Side-chain substitutions in a minibinder against a Providencia Sel1 repeat protein

The target is a Sel1 repeat family protein from Providencia, possibly a single domain of it. Its site is largely helical and mixes tyrosines and other hydrophobic residues with many acidic side chains.

Target sequence: MIALSYPLNSIYKKYANKPSDPMAQFYLAEMYFEGKGVSKNYSRAIEWYIKSANQGYADAQLELGYLYYYGDVIKQDKDKASELFKKACLNGIEDYDELCAEWR

Starting minibinder, 91 residues: MEKELRAMIRDLLFRARQIPGMKELRKILHKIMRATLKMSPEQVKKAIDILKEIAEFLERVERGELTPEEIEEKIREIRRKVEELMEEVAQ

Here is the predicted structure of the unmutated complex.
């Protein structure tokens, strides 16, 4: 059994070296949001989520949608959340079938 | 309480993404995330308990303490608990 135990600074460098890749942008956003490998920074996290979401990365669209829907760290905007959820489903978020059924 | 629940889910999603083969667990976590607004305080407490179990499971996987069969079995157990909770939430 392989346990994947990566130092957080190595994970950050891996993604920071690919700043135009939408998946790397998404993971950078997650790292800034959670304070993993870098100091927590919601503003930078949201900037990276937006960049990734604008490139059509469905996980980023879903997570940014959650942030607007719940209003936990940014001002609630359920219309923007709805738009993001719809985009996430169009881009193949099959893992969230119940959510996508509402937006198809 | 709901904010704490959502924060725990995000942390676990980050950790699960670092481990190959955890797609089903990520689906389970998103199901809980989507349902958080519909939960009573008692249901939020049940969800937090399930998330603690998931955290312990992920630590064991990260340490290489589980066989593939044990991982599959634990994920099925967690899925059953979450499905039961979601039925309660839907009532």
């Amino acid at each position: 059994m392989i346990a994947l135990s990566y130092p957080l600074n190595s994970i950050y460098k891996k993604y920071a070296n690919k700043p135009s890749d939408p998946m790397a942008q998404f993971y950078l956003a997650e790292m800034y949001f959670e304070g993993k490998g870098v100091s927590k920074n919601y503003s930078r996290a949201i900037e990276w989520y937006i960049k990734s979401a604008n490139q059509g990365y469905a996980d980023a669209q879903l997570e940014l949608g959650y942030l607007y829907y719940y209003g936990d760290v940014i001002k609630q905007d359920k219309d923007k959340a709805s738009e993001l959820f719809k985009k996430a489903c169009l881009n193949g978020i099959e893992d969230y079938d119940e959510l996508c059924a509402e937006w198809r | 309480m709901e904010k704490e629940l959502r924060a725990m889910i995000r942390d676990l999603l980050f950790r699960a993404r670092q481990i190959p083969g955890m797609k089903e667990l990520r689906k389970i976590l998103h199901k809980i995330m989507r349902a958080t607004l519909k939960m009573s305080p008692e249901q939020v407490k049940k969800a937090i308990d399930i998330l603690k179990e998931i955290a312990e499971f992920l630590e064991r996987v990260e340490r290489g303490e589980l066989t593939p069969e044990e991982i599959e079995e634990k994920i099925r157990e967690i899925r059953r608990k979450v499905e039961e909770l979601m039925e309660e939430v839907a009532q």

All structures and binding effects here come from computation rather than experiment. Each candidate makes a substitution in the working design, the best binder so far, and is compared with it.

1. Problem: How does D11S, in the binder's first helix, affect binding? Solution: Predicted affinity increases. Asp11 forms a salt bridge with target Lys36 but also lies near the target's negatively charged Glu34, which serine only grazes. Relief from that repulsion probably outweighs the lost bridge. D11S enters the working design.

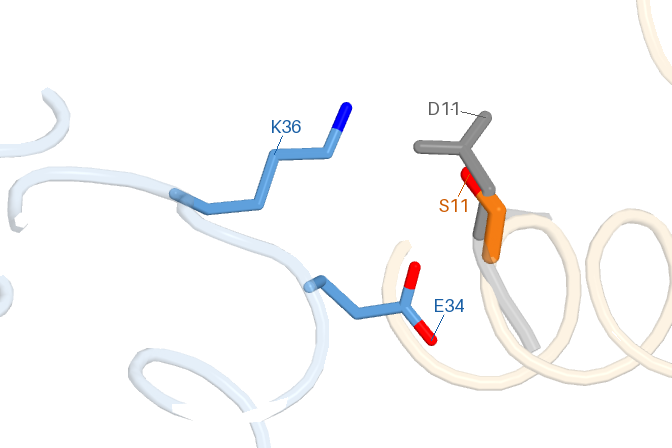
D11S, with the old side chain gray, the new one orange, and target Glu34 and Lys36 blue. Here and below, any dashes link polar atoms that lie close in one sampled model; only those that persist from model to model count as bonds in the text.

2. Problem: What follows from R17Q in the first helix? Solution: Predicted binding is reduced. Arg17 rests against target Phe26 and Tyr27 while pairing with target Glu30 and Glu63. The shorter, neutral glutamine keeps only the Tyr27 contact, and the binder shifts. Both reach and charge appear useful here, and Arg17 stays.

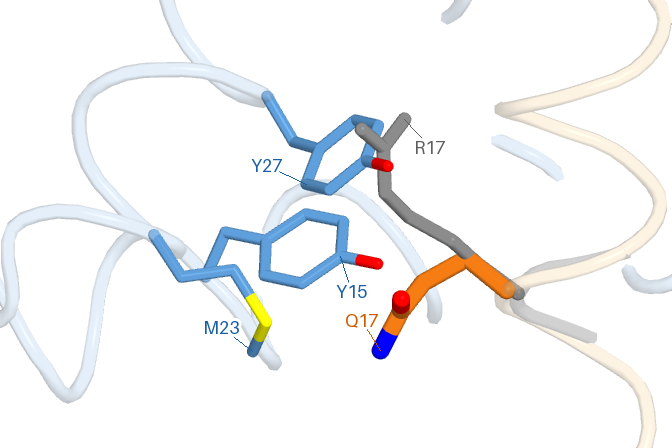
R17Q near target Tyr15, Met23 and Tyr27, with the old binder overlaid on the new pose.

3. Problem: How does R6N, early in the first helix, fare? Solution: It is predicted to be damaging. Arg6 lies against target Tyr70 and forms a salt bridge with target Asp72. Asparagine merely brushes the ring and has no charge to offer the aspartate, which may explain the decline. Arg6 is kept.

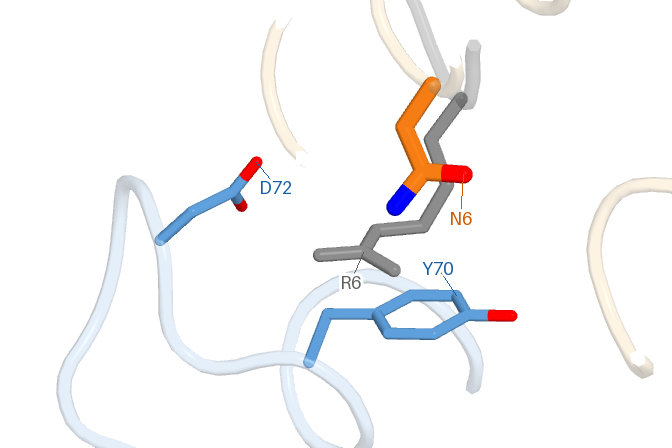
R6N beside target Tyr70 and Asp72.

4. Problem: What does R6P do at the same position? Solution: Predicted affinity decreases sharply. Proline still meets target Tyr70, but the bridge to target Asp72 disappears, as do the bridges from binder Arg17 to target Glu63 and binder Lys23 to target Asp95. Lacking a backbone amide hydrogen, proline may also disturb the helix. The candidate is dropped.

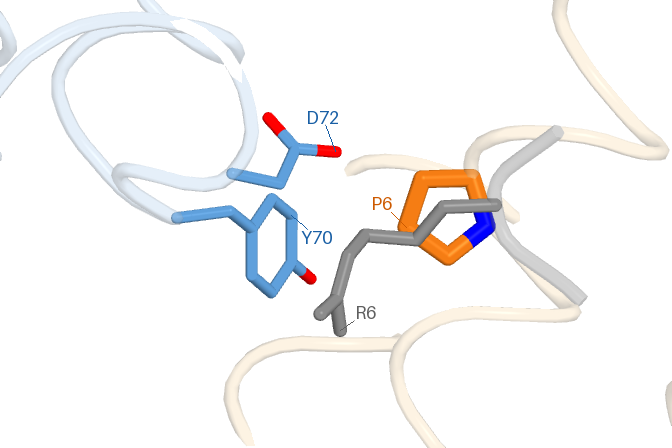
R6P beside target Tyr70 and Asp72.

5. Problem: Does K3R, near the binder's amino terminus, alter binding? Solution: Predicted binding is essentially unchanged. Lysine hardly reaches target Asp72, whereas arginine forms a salt bridge with it and a hydrogen bond to its backbone. These added contacts bring no clear benefit, so Lys3 remains.

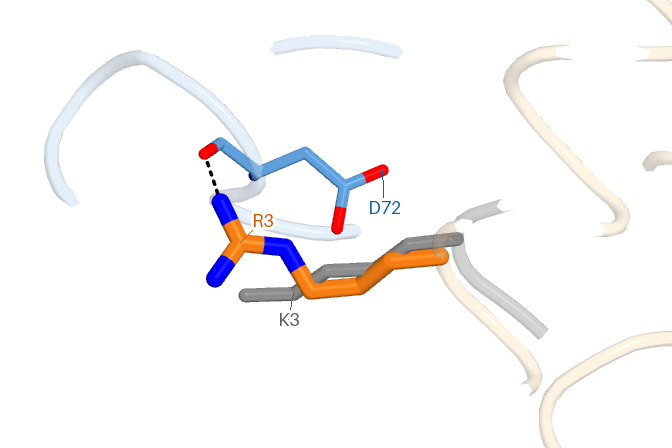
K3R next to target Asp72.

6. Problem: What is the effect of R10D in the first helix? Solution: It is predicted to be severely damaging. Arg10 contacts target Phe33 and Leu67 and pairs with target Glu63. The aspartate candidate cannot be placed reliably, so its contacts are unknown, but a short acid would plausibly lose the packing and repel nearby glutamates. Arg10 stays.

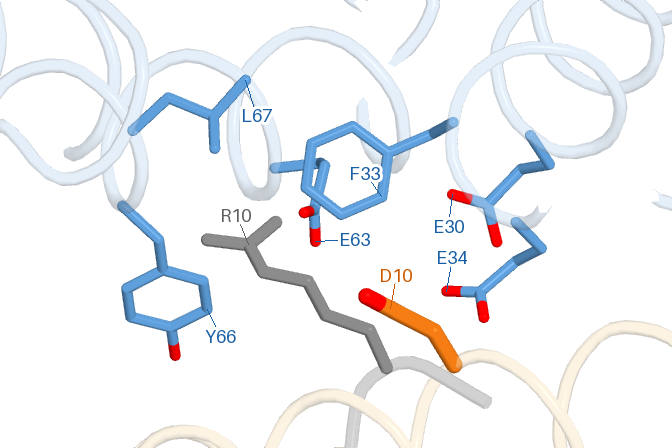
R10D among target Glu30, Phe33, Glu34, Glu63, Tyr66 and Leu67.

7. Problem: How does H30I, in the second helix, compare? Solution: Predicted affinity decreases. His30 nestles among target Leu62, Tyr66 and Leu99 and hydrogen bonds to that tyrosine. Isoleucine meets target Tyr96 and Leu99 but cannot make the bond, and binder Arg34 also loses touch with Tyr66. The pocket seems to suit a polar ring, and His30 is retained.

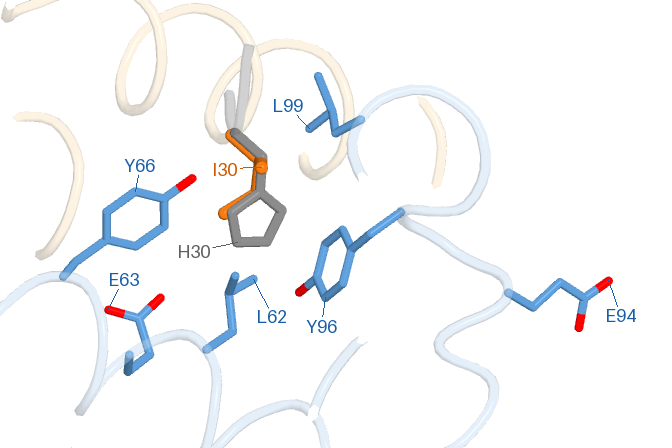
H30I with target residues including Leu62, Tyr66, Tyr96 and Leu99.

8. Problem: What happens with R6K in the first helix? Solution: Predicted binding is greatly reduced. Lysine preserves the positive charge, yet no dependable binding arrangement emerges. Arginine's flat guanidinium group may fit target Tyr70 and Asp72 in a way an amine cannot, though the size of the loss is unexplained. The working design stands.

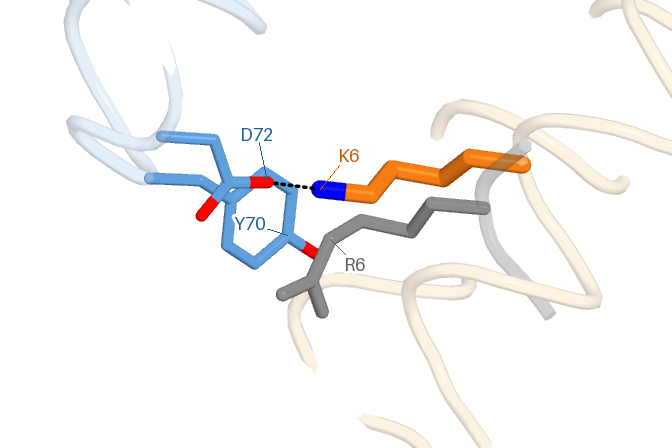
R6K with target Tyr70 and Asp72.

9. Problem: How does the aromatic substitution R6Y perform? Solution: Predicted affinity decreases. Tyrosine lies against target Tyr66 and Tyr70 and hydrogen bonds to target Glu63, but the binder moves. The bridge to target Asp72 is gone, and binder Arg17 no longer pairs with Glu63. The new contacts apparently fail to repay such losses, so Arg6 remains.

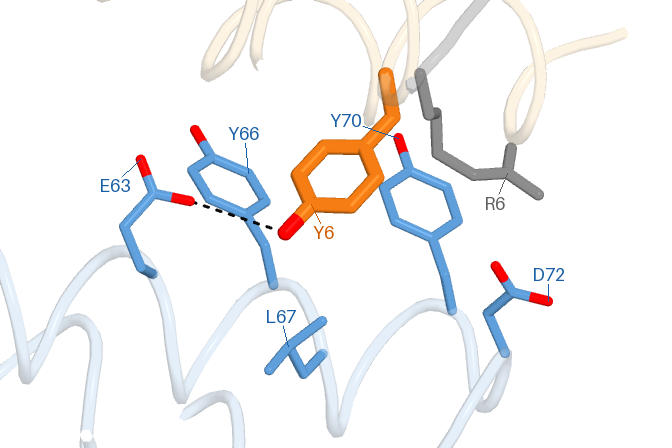
R6Y among target Glu63, Tyr66, Leu67, Tyr70 and Asp72.

10. Problem: What comes of placing a small, branched side chain there with R6V? Solution: This is predicted to be damaging. Valine maintains contact with target Tyr70 but cannot pair with target Asp72, and binder His30 loses its hold on target Tyr66. Hydrophobic contact alone seems insufficient at this position, and the candidate is set aside.

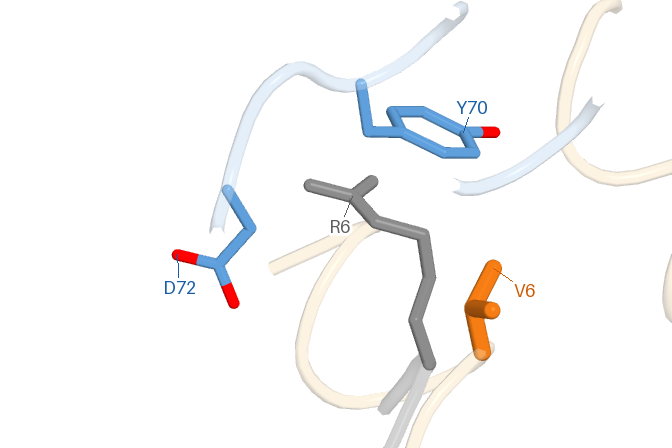
R6V beside target Tyr70 and Asp72.

11. Problem: Does A7G, in the first helix, make a difference? Solution: Predicted binding is reduced. Ala7 has no consistent partner on the target and glycine only skims target Glu34, so local contacts explain little. Glycine may loosen the helix; farther away, binder Arg34 loses contact with target Tyr66 and Trp103. Ala7 is kept.

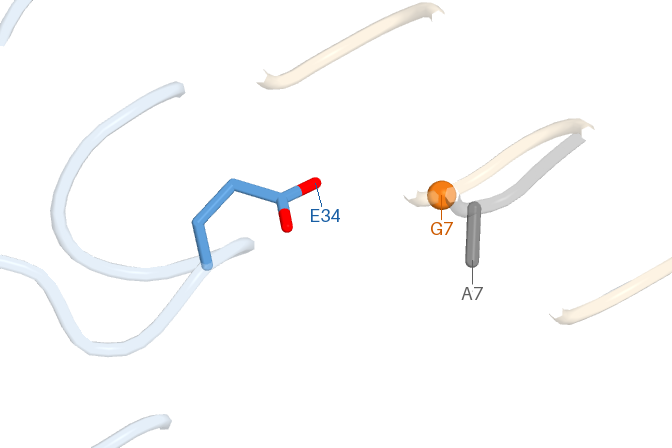
A7G near target Glu34.

12. Problem: What does S11N do in the first helix? Solution: It is predicted to be tolerated, without a clear gain. Asparagine turns serine's faint contact with target Glu34 into a hydrogen bond. The similar showing of two neutral residues suggests that removing the original negative charge is what matters. Ser11 stays.

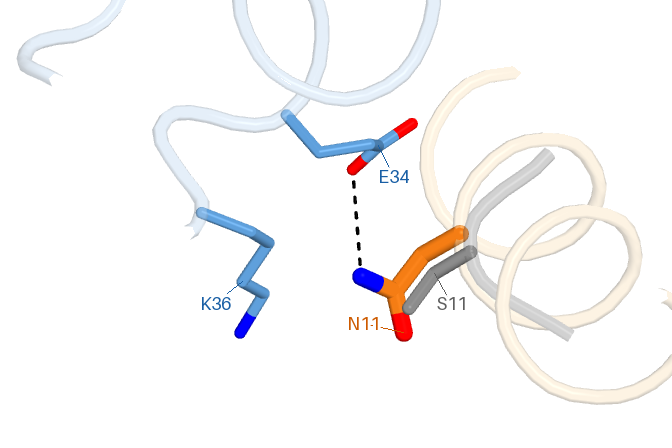
S11N beside target Glu34 and Lys36.

13. Problem: How does binding respond to K23Y in the second helix? Solution: Predicted affinity holds about level. Lysine's salt bridge with target Asp95 gives way to glancing contacts with target Glu94 and Asp95. Binder Arg26 now pairs with Asp95, which may compensate. The substitution is not carried forward.

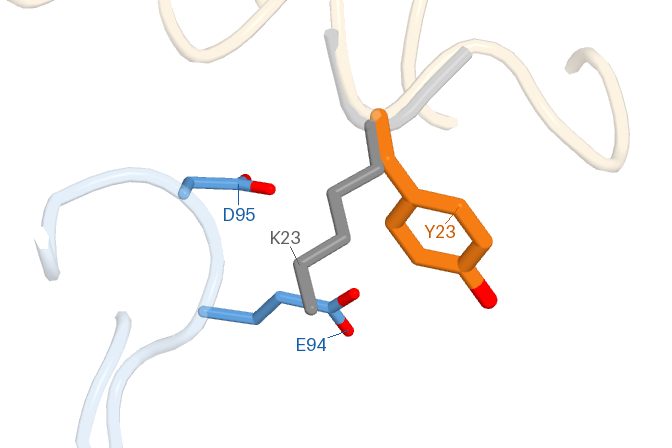
K23Y near target Glu94 and Asp95.

14. Problem: What results from L37S, late in the second helix? Solution: Predicted binding is improved. Leucine leans on target Tyr69 and Tyr70, while serine scarcely meets Tyr70, so local packing does not explain the gain. A smaller residue may let the helices settle differently: binder Lys3 gains a hydrogen bond to the backbone of target Asp72, and binder Lys23 and Arg26 pair with target Glu94 and Asp95, respectively. L37S joins D11S in the working design.

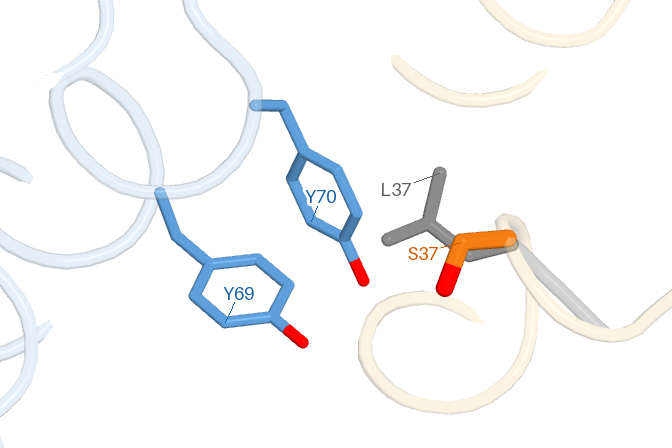
L37S beside target Tyr69 and Tyr70.

15. Problem: How does A35K, in the second helix, fare? Solution: Predicted binding is effectively unchanged. Alanine and lysine each make only marginal contact with target Tyr70, and the new charge finds no acidic partner. The position appears peripheral, and Ala35 remains.

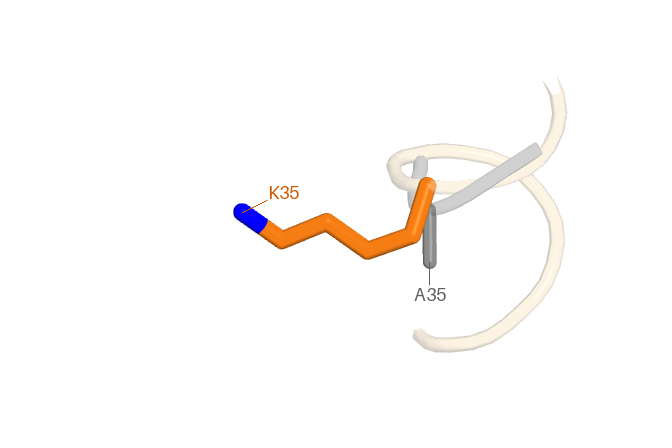
A35K, with no target residue close enough to be drawn.

16. Problem: What is the effect of R17F in the first helix? Solution: Predicted affinity decreases steeply. Phenylalanine preserves the contacts with target Phe26 and Tyr27 but forfeits the salt bridges to target Glu30 and Glu63. Binder His30 also abandons target Tyr66 and bonds to Glu63. Together with R17Q, this suggests that the position needs its positive charge. Arg17 is retained.

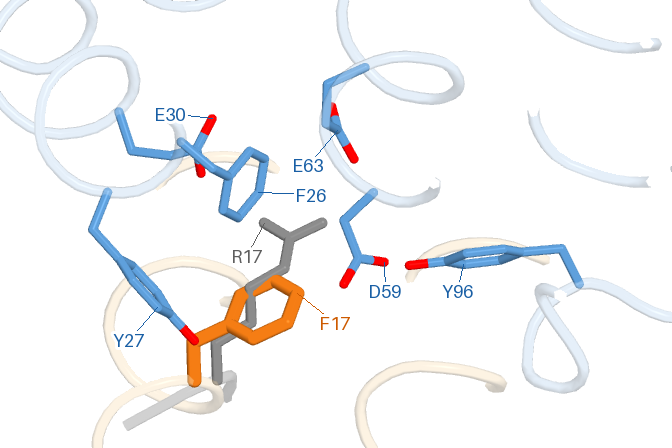
R17F with target residues including Phe26, Tyr27, Glu30 and Glu63.

17. Problem: What happens with R34L in the second helix? Solution: It is predicted to be tolerated, leaving binding about the same. Arg34 touches target Tyr66, Leu99 and Trp103 and pairs with target Glu102. Leucine gives up that bridge but fits against target Tyr66, Tyr96 and Leu99, so hydrophobic contact can apparently stand in for the charge. The working design is left as it is.

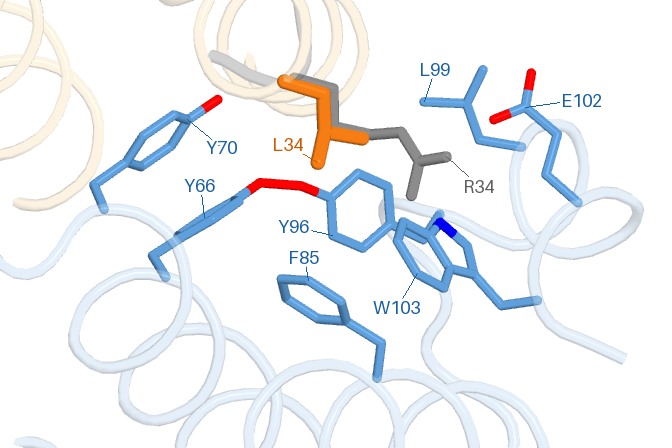
R34L with target residues including Tyr66, Tyr96, Leu99, Glu102 and Trp103.

18. Problem: How does R34Y compare at that position? Solution: It is predicted to be advantageous. Tyrosine gives up arginine's salt bridge but lies among target Tyr69, Tyr96, Leu99, Glu102 and Trp103, hydrogen bonding to the latter two. Its backbone keeps the bond to target Tyr70. A broad ring with a polar tip probably suits this hydrophobic patch and its polar rim. R34Y is added to the working design.

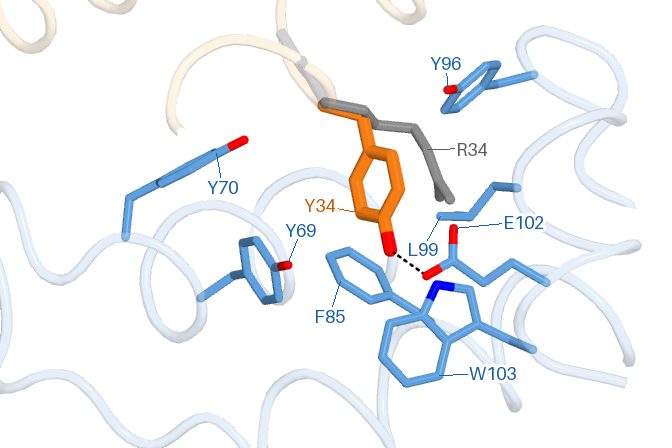
R34Y with target residues including Tyr69, Tyr96, Leu99, Glu102 and Trp103.

19. Problem: Does Q18A, late in the first helix, alter binding? Solution: Predicted affinity stays much the same. Glutamine only brushes target Tyr27, and alanine is similarly distant from target Leu4 and Ser5. Neither seems to contribute much, and Gln18 is kept.

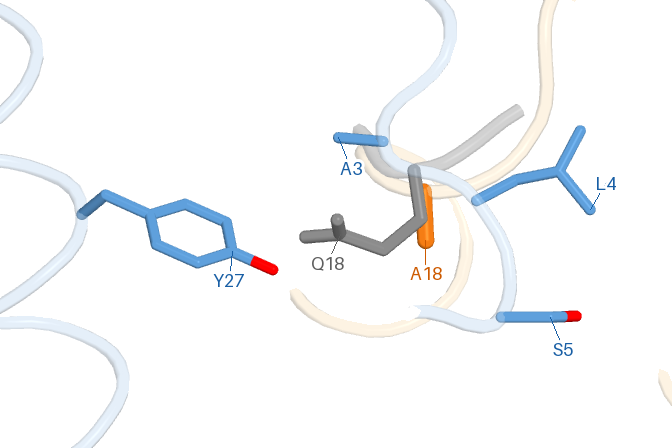
Q18A near target Ala3, Leu4, Ser5 and Tyr27.

The best design overall is D11S+L37S+R34Y. Its predicted binding is greatly improved over the start, and its interface is modelled with confidence.

Final sequence: MEKELRAMIRSLLFRARQIPGMKELRKILHKIMYATSKMSPEQVKKAIDILKEIAEFLERVERGELTPEEIEEKIREIRRKVEELMEEVAQ

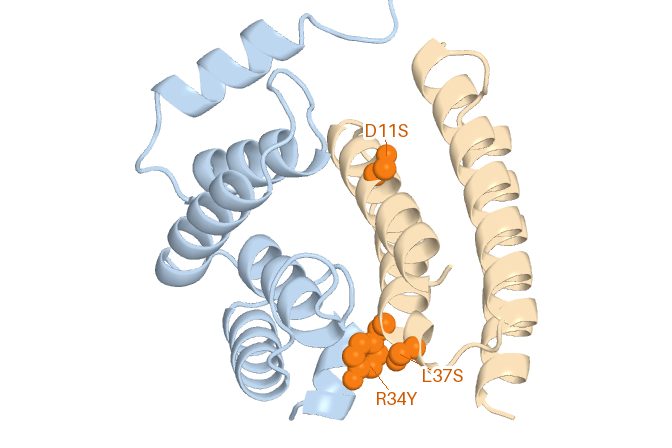
The final complex, with the target pale blue, the binder pale orange and the D11S+L37S+R34Y side chains as orange spheres.

The predictions favor a binder whose first two helices meet the target's rings and acids together. On the first helix, they favor arginine at positions 6, 10 and 17: Arg6 for target Tyr70 and Asp72, Arg10 for target Phe33 and Leu67, and Arg17 for target Phe26, Tyr27, Glu30 and Glu63. Binder Phe14, never varied, adds packing around target Met31, while position 11 does better with a neutral polar residue beside target Glu34.

On the second helix, they favor His30 against target Tyr66, a tyrosine at position 34 reaching target Glu102 and Trp103, and a small serine rather than leucine at 37. Basic binder residues at 23, 26, 27 and 31 face the target's acidic stretch from Glu94 to Glu98, although Lys23 appears replaceable. The predictions argue against acids at binder positions 10 and 11, proline at 6 or glycine at 7, isoleucine at 30, an uncharged residue at 17, and exchanging Arg6, even for lysine.